Student: The target is the putative metalloproteinase inhibitor tag-225 from Caenorhabditis elegans.

Its sequence is: CKCREQSTKESFCNAHWVSHVKVKVRVGKQGLPEGSERKGLNNLRYTVQHVEVFKKPSNMTTLPDEIFTPSEAPACGLKIAAGHEYLLAGRVEGPNALYTVLCGQVLPDDRSQTSFENVLEWKNVPQTLQSQVKSIKC

The starting nanobody is: EVQLVESGGGLVQPGRSLTLSCAASGFIMHGWYFGWYRQAPGKQRELVAAIEKEEKFAADSVKGRFTISRDNAKNSIYLQMNSLRPEDTALYYCAANSRWPYIRYWGQGTQVTVSS

Backbone model:
Amino acid sequence: CKCREQSTKESFCNAHWVSHVKVKVRVGKQGLPEGSERKGLNNLRYTVQHVEVFKKPSNMTTLPDEIFTPSEAPACGLKIAAGHEYLLAGRVEGPNALYTVLCGQVLPDDRSQTSFENVLEWKNVPQTLQSQVKSIKC
Amino acid sequence: EVQLVESGGGLVQPGRSLTLSCAASGFIMHGWYFGWYRQAPGKQRELVAAIEKEEKFAADSVKGRFTISRDNAKNSIYLQMNSLRPEDTALYYCAANSRWPYIRYWGQGTQVTVSS
């Protein structure tokens, strides 16, 4: 999986949703929800709590508590751990399925705050980024 | 469970050098990456240097002065700090990072104080 480098604003504005999530449960080998343009049974499904939502589609009152990702790393699957919290960003597949991949996650513009990371556990999100995600206008 | 223990901190004069060590115990997989972070009083923890396989990163504030390295045989990570400055004074932490799933483990830190 190969990702374009993106600024904080670029990744935030390209995402359909951005949220501070707490991961509850993972279920493997799932198909995408009905109505999705993506086919196959090669996904992981996470049940999450949205602790704070920074961006959501205008046609949704609340974000669904399930998030899908490809099950394989070459397909840009994102493996996160139950009991941990993350700053996640993603897109909507079909009518209401939250989908996330390794690429396009929200990271600081200042690379001195990150290393080889593609996603941040919430406890490692710098305070400046926490403030920034609350104020970005696209 | 992964445990990380930093050592090598201390009081040192400006312009001098110091080497920090981080001994890792537990299961460390080949796909993991490692970093050194520092936190000065009243400030947020910041990345100093990181290593994944043979690729190294150093923050702009320490580039050219600090070098991270890894000894797989000793299961240890090092930070060579040259040309130390008073603004390098901080509690230095070692971190080990898994990607599958994404989890970071922290050490307890070692104090580095640079003063005249």

Tutor: Every structure here is a computed model of the nanobody with its target, and every binding outcome is a prediction from those models, not a measurement.

Student: With each chain numbered sequentially, what does E to N at position 52 of the binder do?

Tutor: Predicted affinity is about the same, so the starting design stays. This CDR2 residue rests against the target's F116 as either glutamate or asparagine, which suggests that the contact does not need a negative charge.

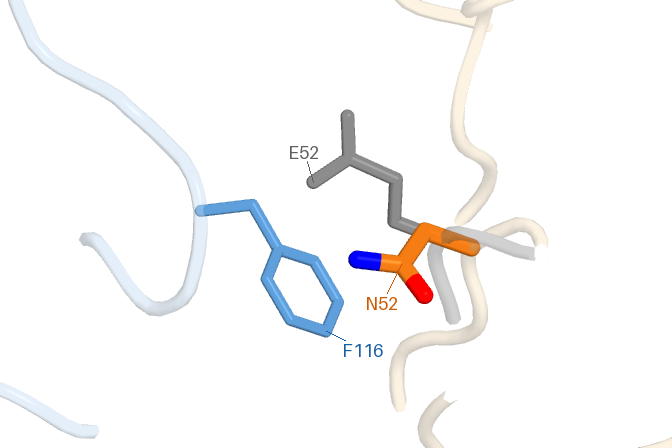
E to N at position 52 with target F116, showing the old side chain in gray, the new one in orange and the target residue in blue. In every panel, a dashed line is a polar contact in that particular model; the text follows the consensus of the predictions, so the two can differ.

Student: What about I to S at position 103?

Tutor: That mutation is predicted to weaken binding greatly, and it is dropped. I103, in CDR3, lies against the target's A81 and H84, whereas the serine mutant cannot be placed reliably on the target. Serine is small and polar, so it probably fails to cover the surface that isoleucine buries.

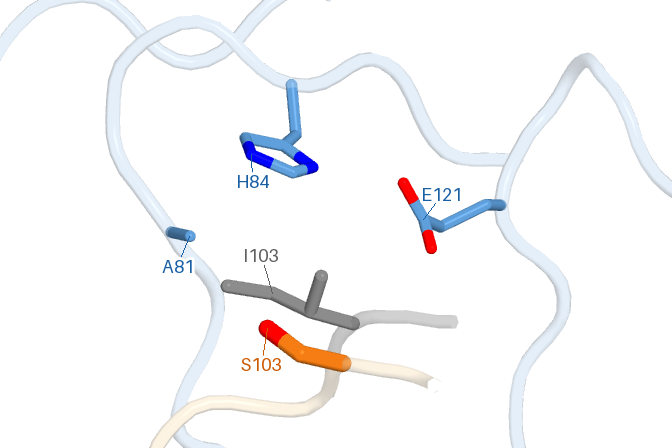
I to S at position 103, with target A81, H84 and E121.

Student: How does Y to W at position 33 fare?

Tutor: Predicted affinity is much lower, so tyrosine stays. Y33, in CDR1, leans on the target's F116 and E117. With tryptophan, the binding arrangement becomes uncertain. Both side chains are aromatic, so the trouble may be the larger ring system or the missing hydroxyl.

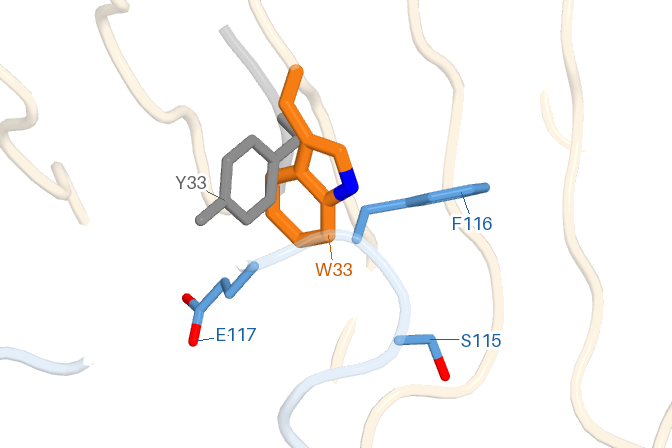
Y to W at position 33, with target S115, F116 and E117.

Student: And R to Y at position 104?

Tutor: It is predicted to destabilize the complex severely and is not kept. R104, in CDR3, forms a salt bridge with the target's E117, while its backbone donates or accepts a hydrogen bond with the target's E121. The mutant's model is too uncertain to read contacts from. Tyrosine is neutral, and losing a positive charge beside these acidic residues is a likely cost.

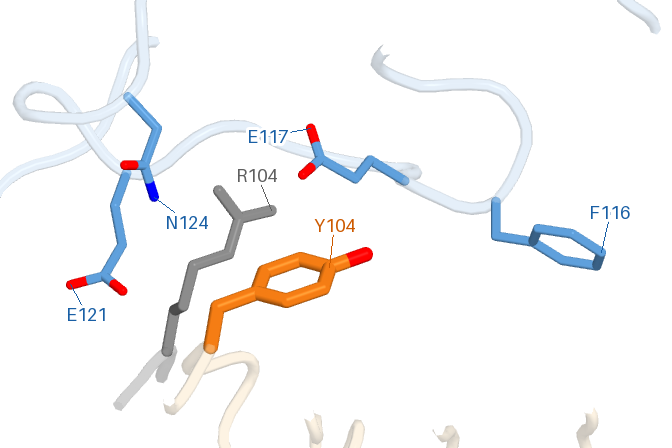
R to Y at position 104, with target F116, E117, E121 and N124.

Student: What happens with I to Y at position 51?

Tutor: The mutant has far lower predicted affinity, so isoleucine remains. I51, in CDR2, only grazes the target's F116, yet with tyrosine the binder has no dependable position on the target. The contacts do not explain this. The side chain here usually points into a nanobody's core, so a bulky ring might disturb the binder's own fold.

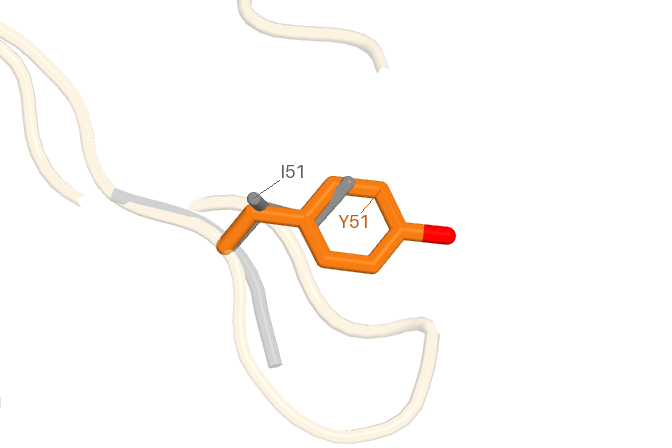
I to Y at position 51, with the old binder overlaid on the new pose and no target residue close enough to draw.

Student: What does R to P at position 99 do?

Tutor: It is predicted to weaken binding sharply and is discarded. R99, in CDR3, makes hydrogen bonds to the target's N118 and to the backbone of its F116. No trustworthy arrangement emerges with proline, which cannot donate hydrogen bonds and also restricts the backbone. Losing arginine's bonds is a plausible cause.

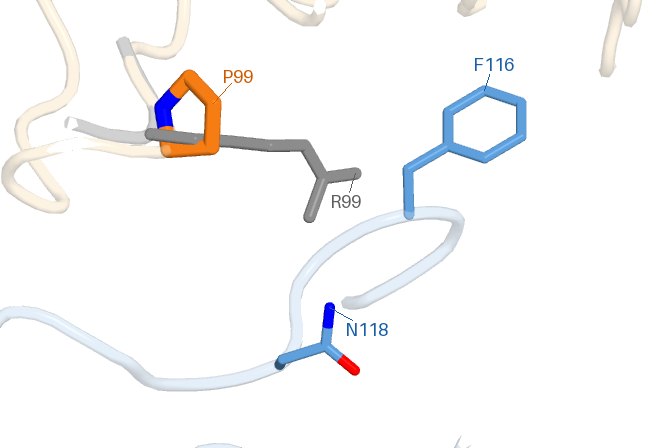
R to P at position 99, with target F116 and N118.

Student: How about P to Q at position 101?

Tutor: Predicted affinity is far lower, and proline stays. P101, in CDR3, nestles against the target's K79, I80 and A81, but the glutamine mutant's placement is unreliable. Proline offers a compact nonpolar surface and stiffens the loop, and a long, polar side chain probably does neither job as well.

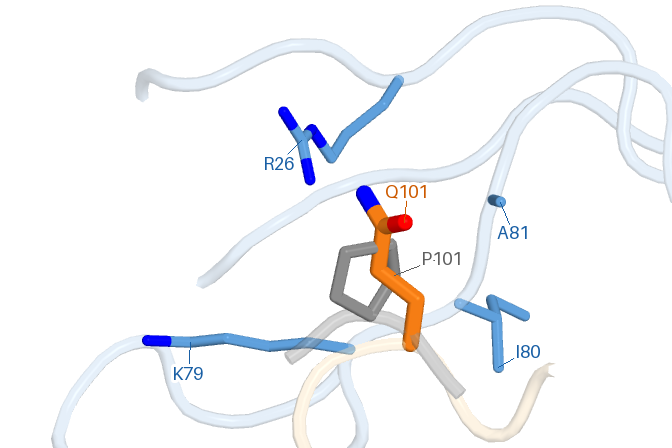
P to Q at position 101, with target R26, K79, I80 and A81.

Student: And P to S at position 101?

Tutor: This too is predicted to destabilize the complex greatly, leaving the starting nanobody as the best design so far. Proline's fit against the target's K79, I80 and A81 again gives way to an uncertain model. Because serine is small, excess bulk cannot explain both results. The ring itself seems to matter, through its packing, its rigidity or both.

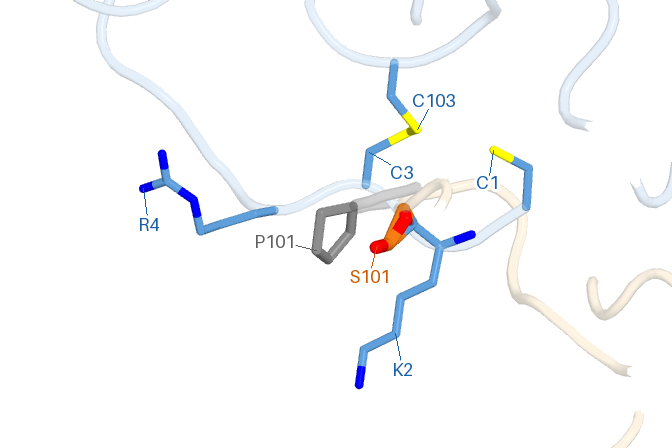
P to S at position 101, with the old binder overlaid on the new pose and target C1, K2, C3, R4 and C103 drawn.

Student: What comes of F to L at position 57?

Tutor: It is predicted to strengthen binding greatly, and this mutant becomes the best design so far. F57, in CDR2, touches the target's S112, while leucine instead meets S115 and F116. It thus joins the binder's Y33, A50, E52 and E55 around the target's F116. A smaller, branched hydrophobic side chain may fit beside that ring more easily than a second ring does.

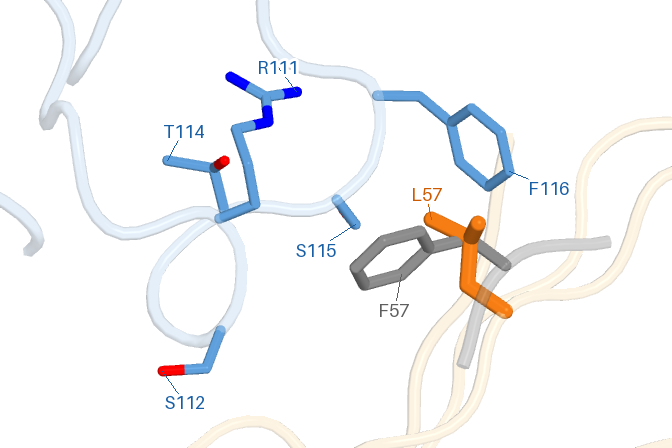
F to L at position 57, with target R111, S112, T114, S115 and F116.

Student: With L57 in place, what does R to G at position 99 do?

Tutor: Predicted affinity is much lower than for the best design so far, so arginine is retained. Glycine has no side chain to reach the target's F116 backbone or N118, and the mutant's binding mode is unresolved. Flexible glycine and rigid proline fare alike, which points to the loss of arginine's side chain more than to loop stiffness.

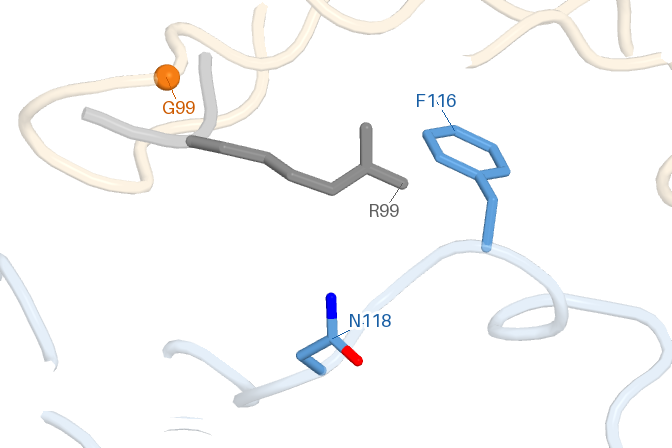
R to G at position 99, with target F116 and N118.

Student: What about W to K at position 100?

Tutor: Predicted affinity is higher, so K100 joins L57 in the best design so far. In the design being mutated, W100 of CDR3 lies against the target's A73, G77 and K79. Lysine keeps only K79. The contacts do not explain the gain, especially as two positive side chains now meet. Perhaps this position is partly exposed to water and suits a flexible polar residue.

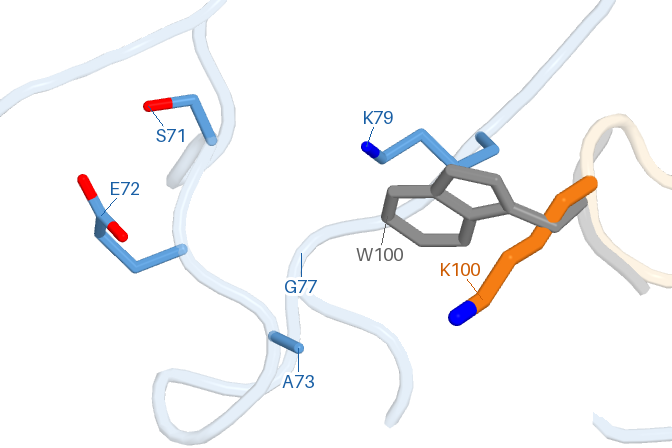
W to K at position 100, with target S71, E72, A73, G77 and K79.

Student: How does Y to I at position 102 turn out?

Tutor: It is predicted to stabilize the complex, and I102 is carried forward with L57 and K100. Either residue at this CDR3 position uses its backbone to hydrogen-bond with the target's Y86 and the backbone of K79, and either touches the target's V119. Isoleucine gives up tyrosine's contacts with the target's L78 and L102 and its hydrogen bond to N118, but gains packing against Y86. Nearby, the binder's P101 loses contact with the target's K79. A snugger hydrophobic fit may outweigh these losses.

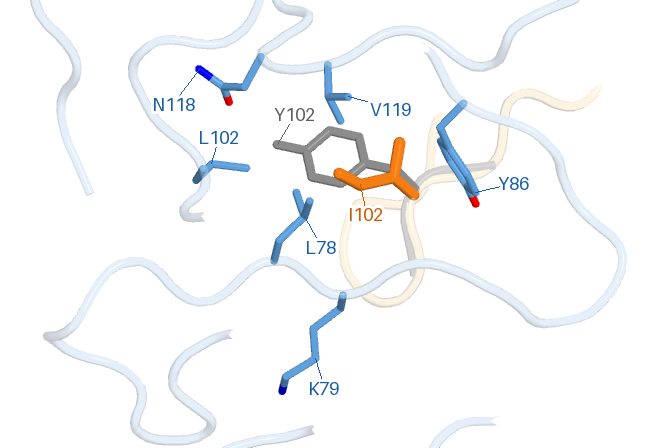
Y to I at position 102, with target L78, K79, Y86, L102, N118 and V119.

Student: And I to Y at position 103?

Tutor: That is predicted to weaken binding drastically, so I103 stays. Isoleucine sits against the target's A81 and H84, while the tyrosine mutant has no convincing placement. Taken with serine, this suggests a spot suited to a medium-sized nonpolar side chain, with serine too small and polar and tyrosine too large.

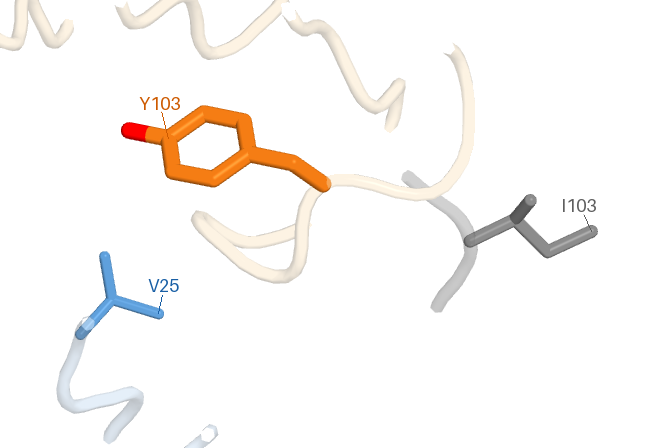
I to Y at position 103, with the old binder overlaid on the new pose and target V25 drawn.

Student: What does L to I at position 57 do?

Tutor: Predicted affinity is essentially unchanged, and leucine is kept. Isoleucine touches the same target residues, S115 and F116, as is reasonable for a branched hydrophobic side chain of equal size. The binder's R99 loses its hydrogen bond to the target's N118 in this model, so that particular bond may be dispensable.

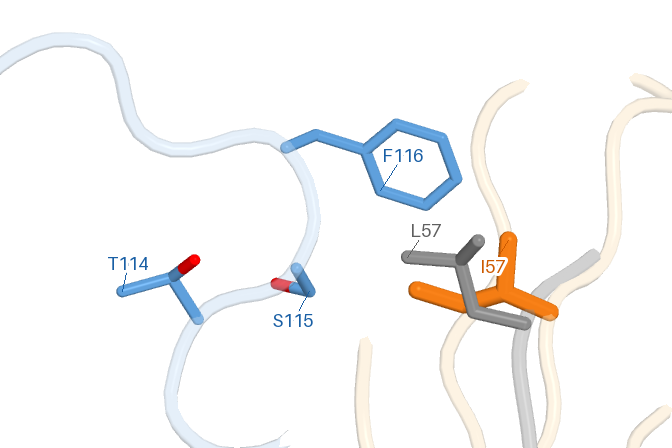
L to I at position 57, with target T114, S115 and F116.

Student: Which design is best overall?

Tutor: The one combining F to L at position 57, W to K at position 100 and Y to I at position 102. Its predicted affinity is far higher than the starting nanobody's, and its interface is modeled with confidence.

Its sequence is: EVQLVESGGGLVQPGRSLTLSCAASGFIMHGWYFGWYRQAPGKQRELVAAIEKEEKLAADSVKGRFTISRDNAKNSIYLQMNSLRPEDTALYYCAANSRKPIIRYWGQGTQVTVSS

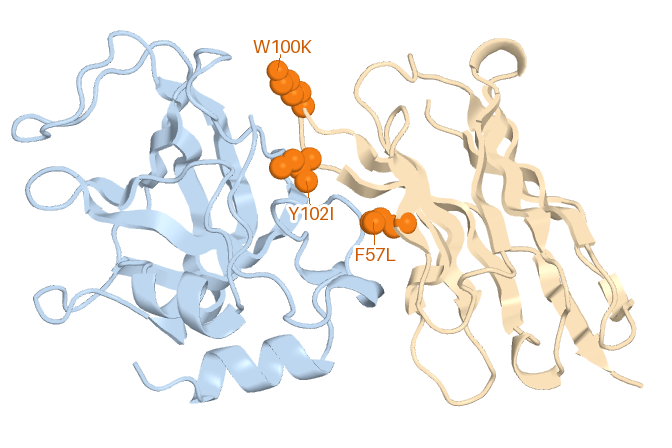
The whole final complex, with the target in pale blue, the binder in pale orange and the changed side chains L57, K100 and I102 as orange spheres.

Student: So what does this target want from a binder?

Tutor: The predictions favor a binder that surrounds the target's F116 and pairs with the polar groups beside it. The binder's Y33, A50, E52, E55 and L57 gather around that residue, while framework L47 rests on the target's S115. Position 57 does best with leucine or isoleucine, and position 52 accepts asparagine as well as glutamate. Arginine is favored at position 99, where it bonds to the target's F116 backbone, and at position 104, where it pairs with the target's E117.

They also favor a CDR3 that lies along the target's K79 to A81 and reaches H84 and Y86. That means proline at position 101 and isoleucine at positions 102 and 103, with the backbone of position 102 hydrogen-bonded to the target. Lysine is preferred over tryptophan at position 100.

The predictions argue against removing either arginine, replacing P101, or putting a small polar residue at position 103. They also discourage added aromatic bulk, whether tryptophan at position 33 or tyrosine at positions 51 and 103. Each predicted gain here comes from replacing an aromatic side chain with a smaller, nonaromatic one, so fit appears to matter more than touching as many target residues as possible.